Biochemist: The target is a type II toxin-antitoxin system HicB family antitoxin from Chloroflexota, possibly just one domain of it: MDQELLNAAKALATREYQVIVEKEVGAEGEATWVAYMPDLPSCVAQGETAQAAKCALKTVSEDYIYFRLKRGVPVPEPAPRDPTRDNSWSKRADAGVINSQ

The starting design is an 87-residue minibinder: SRYRDIPVELIENSDWRIIRIREPRFLPGGYYETEVDLQNDNGDILRLRLRAQRPEDIGERIFDLEDDPLDFLLLARRSGYDIELLR

Predicted complex (target, then binder):
């Protein structure tokens, strides 16, 4: 493991990436918490609680950034904050409320 | 055999290689997941579940896994990745 790259990835992961946390209920009614960063498309984590999912996401984001640094490709920067993303817990992914952009 | 039950020594003392990649599946909640199986020289099999917002984003993670399975697995072990020892 390249410790200099890992330290750099940890530093970049402290930037203000938006975090969205949602409760996921499966077809059989099973539930888990999913956290993701819209700006880092492969950064998806889960946990038994919202906080556990967010903690796991922090580590997943460092891993994702580590490999981008290792490949020498750009690490996506945090986008300007989007208030519609901040309401993910109150918005359904379900289509029934889509009209209210 | 959750990701926290996998001994770090099993990962570090073996050469792991991908032997199977399942097609991405759409999950409830709008994310894609694929199962990737890796095998070492002793015939042990680890199953890793990769998730991403889009199927093409999973491909990038598979590239990283193929490039450096050891680093990927060590980082995934302590992360939110779902890792299961099948054997």
């Amino acid at each position: 493991m390249d410790q200099e790259l890992l330290n750099a990835a940890k530093a970049l992961a402290t930037r203000e990436y938006q975090v969205i946390v949602e409760k996921e209920v499966g077809a059989e009614g099973e539930a888990t918490w999913v956290a993701y960063m819209p700006d880092l498309p492969s950064c998806v984590a889960q946990g038994e609680t919202a906080q556990a999912a967010k903690c796991a996401l922090k580590t997943v984001s460092e891993d994702y950034i580590y490999f981008r640094l290792k490949r020498g490709v750009p690490v996506p920067e945090p986008a300007p904050r989007d208030p519609t993303r901040d309401n993910s817990w109150s918005k359904r992914a379900d289509a029934g409320v889509i009209n209210s952009q | 055999s959750r990701y926290r039950d996998i001994p770090v020594e099993l990962i570090e003392n073996s050469d792991w290689r991908i032997i199977r990649i399942r097609e991405p599946r759409f999950l409830p909640g709008g994310y894609y997941e694929t199962e990737v199986d890796l095998q070492n020289d002793n015939g042990d099999i680890l199953r890793l579940r990769l998730r991403a917002q889009r199927p093409e984003d999973i491909g990038e993670r598979i590239f990283d896994l193929e490039d450096d399975p050891l680093d990927f697995l060590l980082l995934a072990r302590r992360s939110g990745y779902d890792i299961e020892l099948l054997r």

Where do they meet?

Structural biologist: The site spans the target's strands around Glu24, Val34 and Val44, its loop at Pro41 and Ser42, and a helical face including Tyr66, Phe67, Lys70 and Arg71. None of these binders has been made or tested, so structures and outcomes alike are predictions. Each trial mutates the best binder so far, the parent sequence, and is compared with it.

Biochemist: Can you help me understand how p.Gln53Asn, in a binder loop, affects recognition of the target?

Structural biologist: Predicted recognition suffers, so the parent sequence stays. Gln53 rests against the target's Tyr36 and Pro41, hydrogen-bonds to its Met37 backbone, and forms a backbone-to-backbone bond with Pro41. Asparagine keeps only the Tyr36 contact. It offers the same amide, but being one carbon shorter, it probably cannot reach as well.

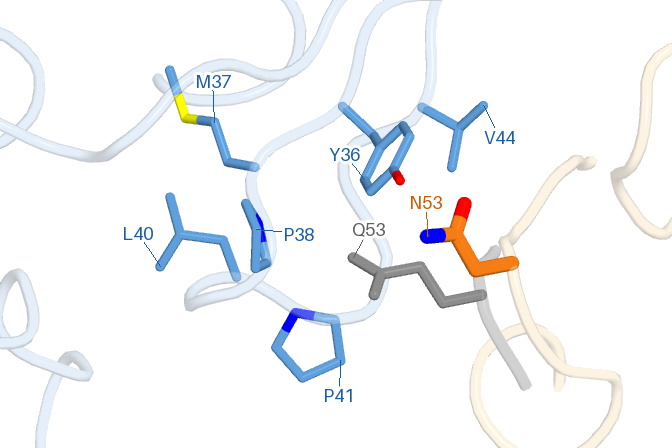
The p.Gln53Asn site with target Tyr36, Met37 and Pro41, showing the old side chain in gray, the new in orange and target residues in blue. The close-ups each come from a single predicted structure, whose polar contacts are dashed; a bond that most other predictions lack is treated as absent in the text.

Biochemist: Does p.Glu60Arg, in the binder's second helix, reduce affinity?

Structural biologist: Yes, predicted affinity falls sharply. Glu60 forms salt bridges with the target's Arg68 and Arg71, whereas the variant has no reliable binding arrangement. A positive charge facing those arginines would likely be repelled. We keep glutamate.

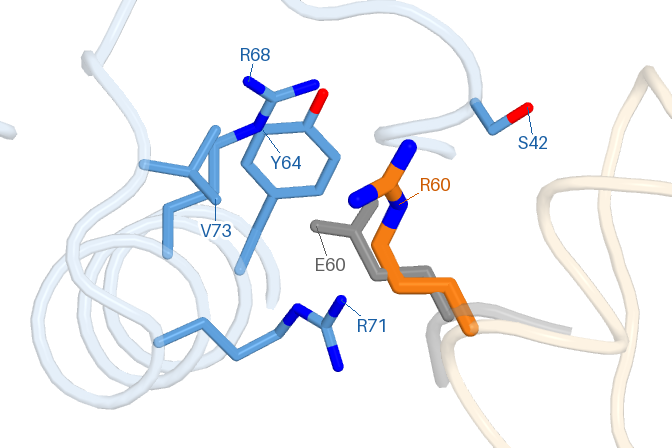
The p.Glu60Arg site with target Arg68 and Arg71.

Biochemist: Is the effect of p.Gln53Arg on affinity positive, negative or null?

Structural biologist: Negative, in the prediction. Arginine touches and hydrogen-bonds to the target's Tyr36, but loses the backbone bonds with Met37 and Pro41. A new salt bridge from binder Arg51 to target Glu24 apparently cannot compensate. With shorter and longer side chains both faring worse, the fit of glutamine seems specific, and it stays.

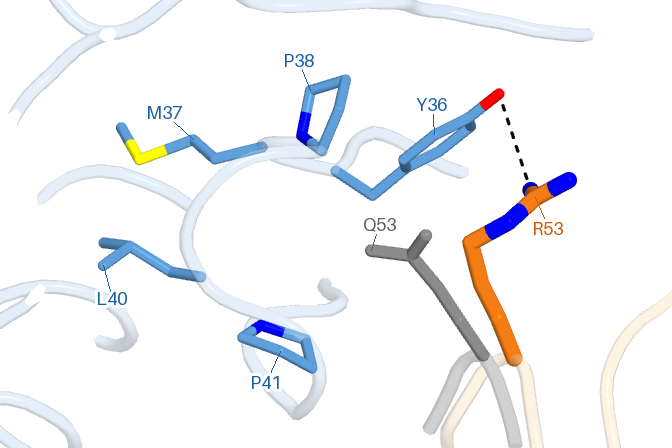
The p.Gln53Arg site with target Tyr36, Met37 and Pro41.

Biochemist: How does recognition respond to p.Gln53His together with p.Asp64Asn in the second helix?

Structural biologist: It suffers badly in the model, and neither is kept. No convincing complex emerges. Histidine replaces the flexible glutamine with a ring, while asparagine removes the charge that lets Asp64, lying against target Phe67, pair with target Arg71. Either or both could be responsible.

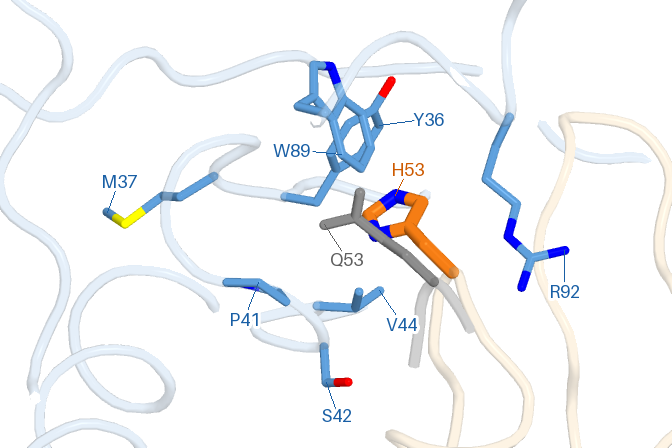
The p.Gln53His site with target Tyr36, Met37 and Pro41.

Biochemist: Does the loop mutation p.Pro28His reduce affinity?

Structural biologist: No, predicted affinity seems steady. Proline only grazes the target's Glu24, Val25 and Gly26, and histidine only grazes Glu24. With so little contact, there is presumably little to gain or lose. The parent sequence stands.

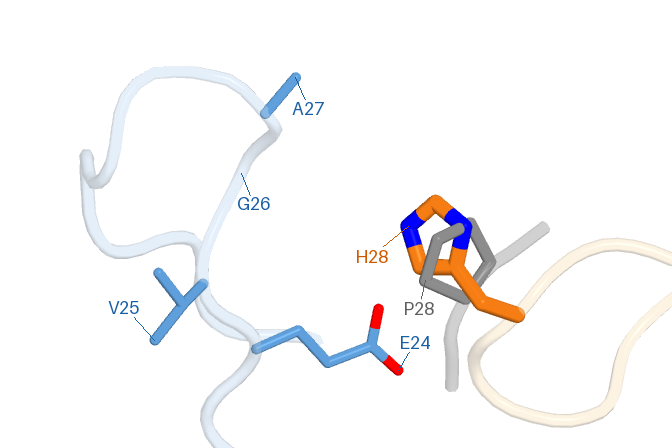
The p.Pro28His site with target Glu24, Val25 and Gly26.

Biochemist: Is p.Tyr31Leu, in the binder's third strand, positive, negative or null?

Structural biologist: Essentially null, as computed, so tyrosine stays. Its ring lies against the target's Val34, Tyr36 and Val44, while leucine reaches only Val44. Contacts appear elsewhere, including a salt bridge from binder Arg51 to target Glu24, and may offset the loss. A smaller hydrophobic residue seems tolerable here.

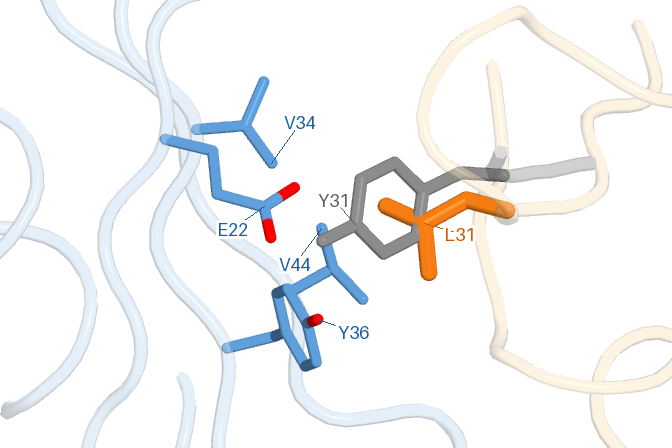
The p.Tyr31Leu site with target Val34, Tyr36 and Val44.

Biochemist: What does p.Ala52Leu, in the fourth strand, do to recognition?

Structural biologist: Predicted recognition suffers greatly, and it is dropped. Alanine lightly brushes the target's Pro41, Ser42 and Val44, but with leucine the binder cannot be placed confidently. I suspect there is no room for the larger side chain. A residue with little contact may still need to be small.

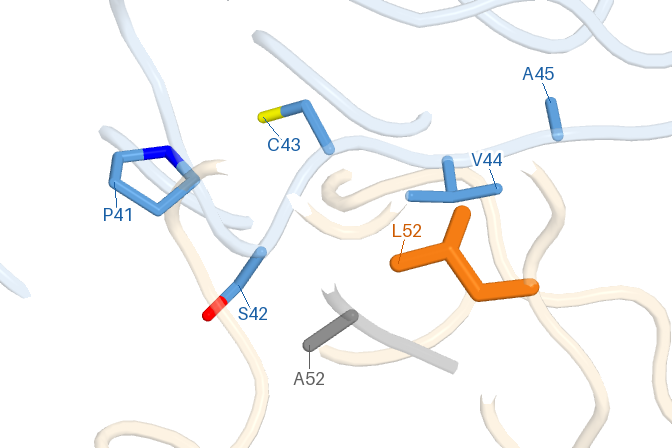
The p.Ala52Leu variant laid onto the earlier design's pose, with target Pro41, Ser42 and Val44.

Biochemist: Does its neighbour, p.Arg51Phe, reduce affinity?

Structural biologist: No, predicted affinity increases, and this becomes the parent sequence. Arginine lies against target Val44 and hydrogen-bonds to target Gln46. Phenylalanine gives up that bond but presses against both residues. A flat, nonpolar ring plausibly covers this valine surface better than a flexible, charged chain.

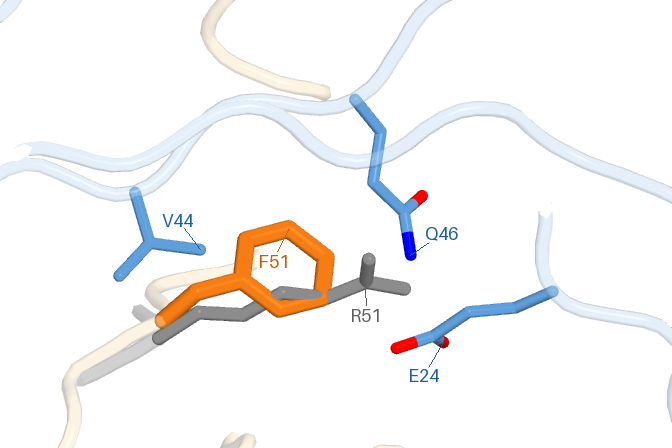
The p.Arg51Phe site with target Val44 and Gln46.

Biochemist: Is combining p.Tyr31Arg with the loop mutation p.Ser79Lys positive, negative or null?

Structural biologist: Strongly negative in the prediction, so both are discarded. No dependable binding mode remains. In the parent sequence, Tyr31 touches the target's Glu24, Val34, Tyr36 and Val44, and Ser79 sits against its Thr59. Both mutations bring long, charged chains to these contacts, and I cannot separate their effects.

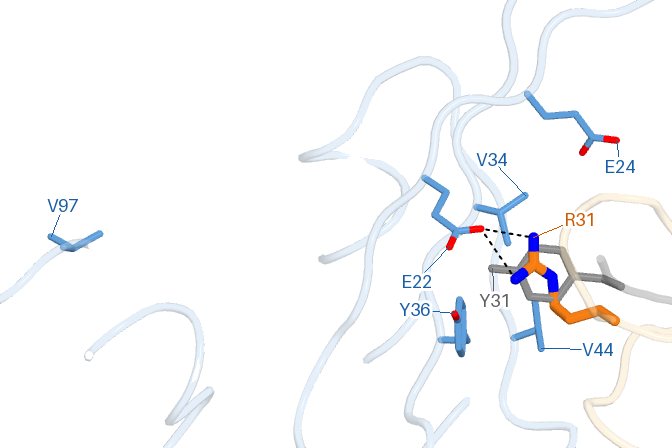
The p.Tyr31Arg site with target Glu24, Val34, Tyr36 and Val44.

Biochemist: Can you explain how p.Gln53Arg with p.Asp57Glu, in the second helix, affects recognition?

Structural biologist: Modelled recognition is much poorer, and we keep neither. Arg53 again lacks the bonds to target Met37 and Pro41. Glu57 still touches target Pro41 and Ser42, but loses aspartate's backbone hydrogen bond to Ser42. The binder shifts, separating its Glu60 from target Arg71. Arginine alone was unfavorable in an earlier parent sequence, and the longer acid may add to that.

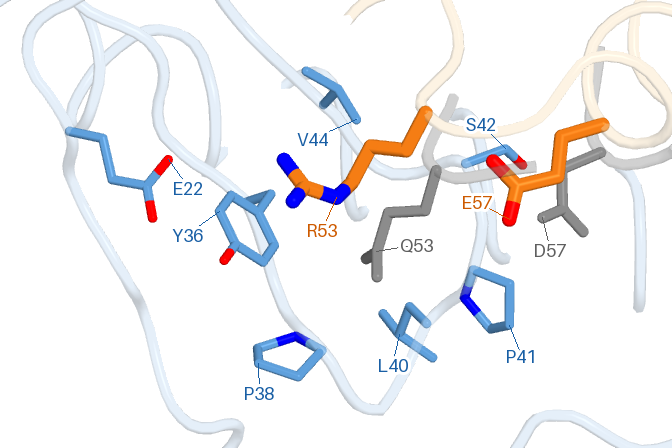
The p.Gln53Arg and p.Asp57Glu sites with target Tyr36, Pro41 and Ser42.

Biochemist: Do p.Leu27Arg, in the second strand, and p.Asp67Glu, in the second helix, together reduce affinity?

Structural biologist: No, computed affinity rises, and both enter the parent sequence. Leu27 has no lasting target contact, whereas arginine forms a salt bridge with target Glu24, which binder Pro28 now touches too. Meanwhile, Glu67 loses aspartate's salt bridge with target Lys70. The new charge pair is an appealing explanation, but neither mutation is tried alone.

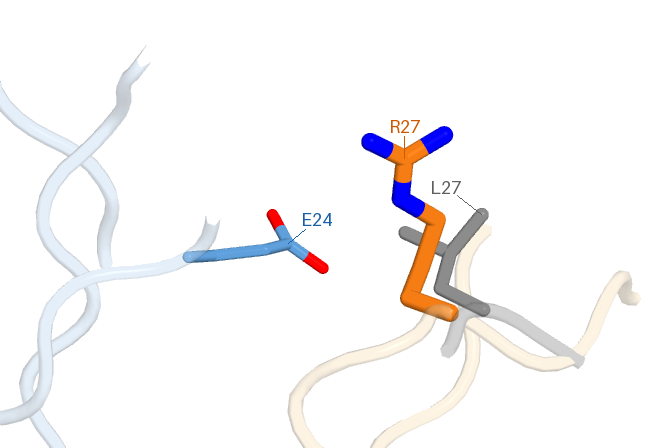
The p.Leu27Arg site with target Glu24.

Biochemist: Is p.Asp71Thr, in the third helix, positive, negative or null?

Structural biologist: Negative, by prediction, so aspartate stays. Threonine preserves the hydrogen bond to the target's Met1 backbone and still touches Met1, Tyr66 and Phe67. However, it loses the hydrogen bond to Tyr66 and the salt bridge with target Lys70. That suggests the carboxylate matters beyond simply filling space.

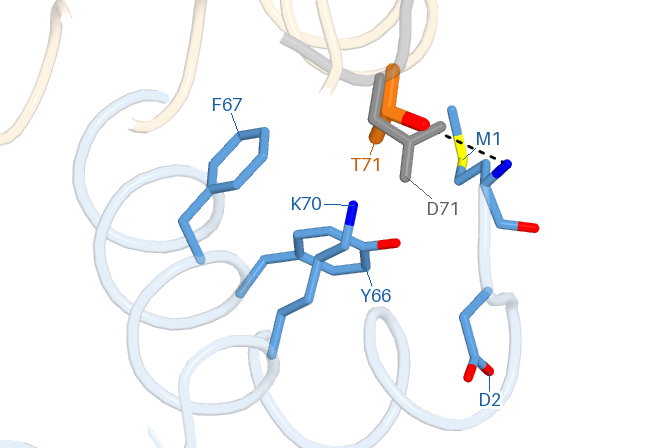
The p.Asp71Thr site with target Met1, Tyr66, Phe67 and Lys70.

Biochemist: And how does the loop mutation p.Arg54Asn affect recognition?

Structural biologist: Predicted recognition looks essentially the same. Both side chains merely skim target Pro41, so neither length nor charge appears to matter much here. The parent sequence is unchanged.

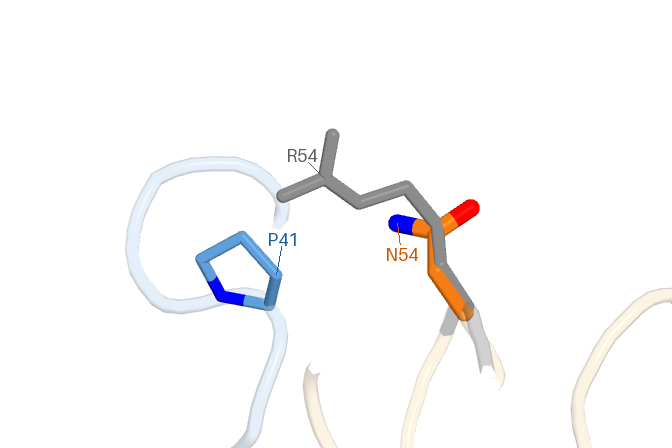
The p.Arg54Asn site with target Pro41.

Biochemist: Does p.Tyr31Ser combined with p.Gln53Phe reduce affinity?

Structural biologist: Yes, predicted affinity drops steeply, and both are set aside. Tyr31 now hydrogen-bonds to target Glu24 and Gln46 while covering Val34 and Val44; little serine scarcely reaches Glu24. Phe53 finds target Tyr36 and Arg92 but abandons the Met37 and Pro41 bonds. Two anchoring points are disturbed at once, so their shares are uncertain.

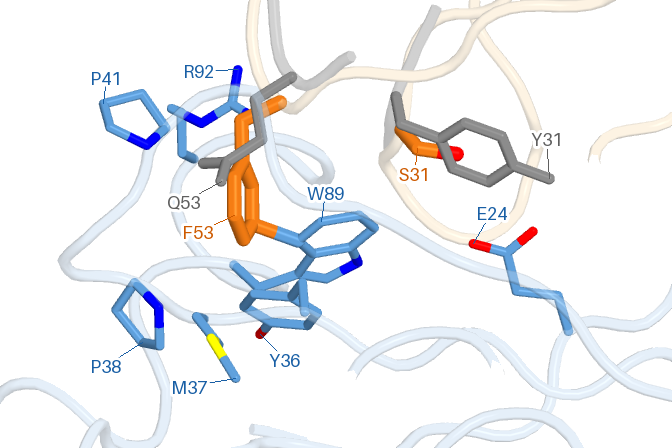
The p.Tyr31Ser and p.Gln53Phe sites with target Glu24, Tyr36, Pro41 and Arg92.

Biochemist: Is the loop mutation p.Gly29Leu positive, negative or null?

Structural biologist: Positive in the model, giving a new parent sequence. Glycine offers only a backbone hydrogen bond to target Glu24. Leucine keeps it and nestles against the target's Glu22, Glu24, Val34 and Ser90. Binder Gly30 also gains a backbone bond to target Arg92, while binder Tyr31 and Gln53 meet target Trp89. Leucine probably fills unused space and helps seat the neighbouring residues.

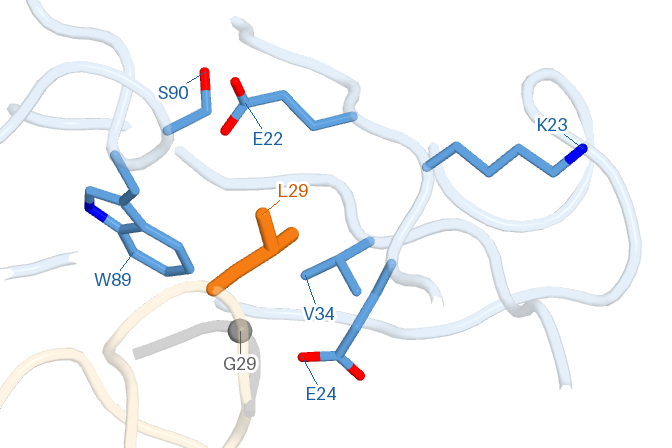
The p.Gly29Leu site with target Glu22, Glu24, Val34 and Ser90.

Biochemist: What happens to recognition with p.Glu60Tyr?

Structural biologist: It is predicted to be about the same, so glutamate stays. Tyrosine loses the salt bridges with target Arg68 and Arg71, hardly touching the latter, while binder Gln53 shifts its backbone bonding from target Pro41 to Ser42. The contacts don't fully explain this tolerance. It suggests that arginine's earlier effect owed more to added positive charge than to lost bridges.

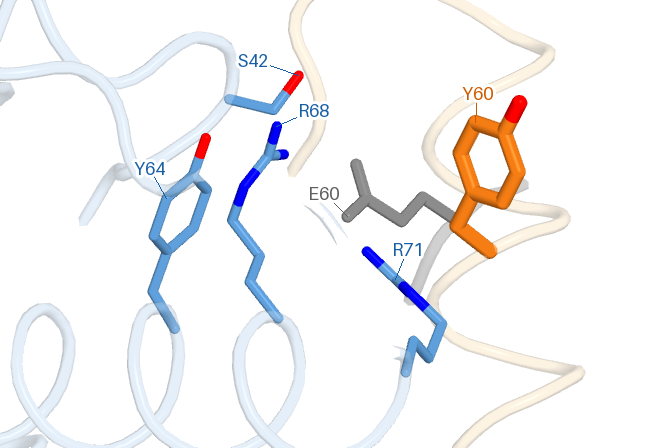
The p.Glu60Tyr site with target Ser42, Arg68 and Arg71.

Biochemist: Does p.Phe72Trp, in the third helix, reduce affinity?

Structural biologist: No, modelled affinity holds steady. Either ring rests against target Phe67, and the larger one finds no additional partner, which may be why it brings no benefit. We retain phenylalanine.

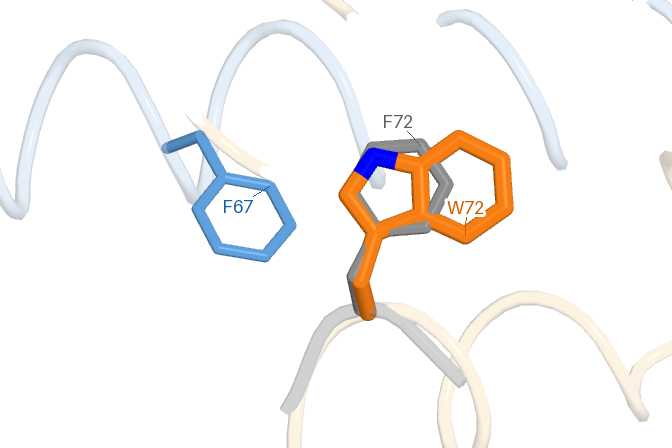
The p.Phe72Trp site with target Phe67.

Biochemist: Is p.Tyr31Asn with p.Glu60Asp positive, negative or null?

Structural biologist: Negative, as predicted, and neither is kept. Asn31 touches only target Val44, losing the hydrogen bonds to Glu24 and Gln46 and the contacts with Val34 and Trp89. Binder Leu29 and Gly30 lose their backbone bonds too. The shorter Asp60 no longer bridges to target Arg68 or Arg71. Since tyrosine at binder position 60 was tolerated without those bridges, I suspect position 31, though this trial cannot establish that.

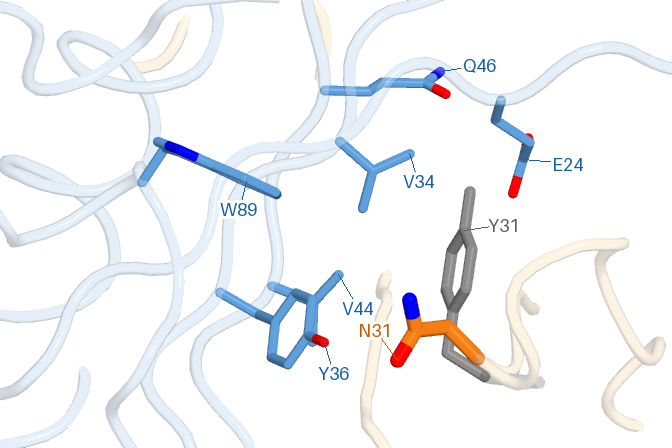
The p.Tyr31Asn site with target Glu24, Val34, Val44, Gln46 and Trp89.

Biochemist: Which design is best overall?

Structural biologist: The one carrying p.Leu27Arg, p.Gly29Leu, p.Arg51Phe and p.Asp67Glu. It is predicted to bind far better than the starting design, with a confidently modelled interface.

Its sequence is: SRYRDIPVELIENSDWRIIRIREPRFRPLGYYETEVDLQNDNGDILRLRLFAQRPEDIGERIFDLEEDPLDFLLLARRSGYDIELLR

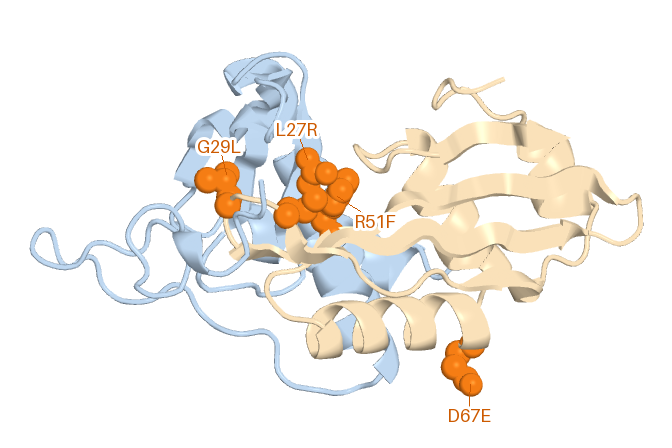
The final complex, with the target pale blue, the binder pale orange and side chains that differ from the start as orange spheres.

Biochemist: So what does this target want from a binder?

Structural biologist: Over the target's strands, the predictions favor hydrophobic coverage: binder Leu29 near Val34, Phe51 on Val44, and a sizeable residue at 31, where tyrosine also supplies hydrogen bonds. Binder Arg27 complements target Glu24, although its individual benefit is unproven. Beside the target's Pro41 loop, they favor glutamine at binder position 53 and a small residue at 52, with Asp57 contacting the same loop.

On the helical face, they favor binder Asp71 against target Tyr66 and Lys70. Binder Asp64 pairs with target Arg71, while an aromatic ring at binder 72 and Leu75 cover target Phe67. Binder positions 28 and 54 tolerate the changes tried, and 60 accepts glutamate or tyrosine.

The predictions argue against positive charge at binder position 60, bulk at 52, replacing Gln53 and removing the carboxylate at 71. Small polar or charged residues at 31 also look risky, though that evidence comes only from paired mutations.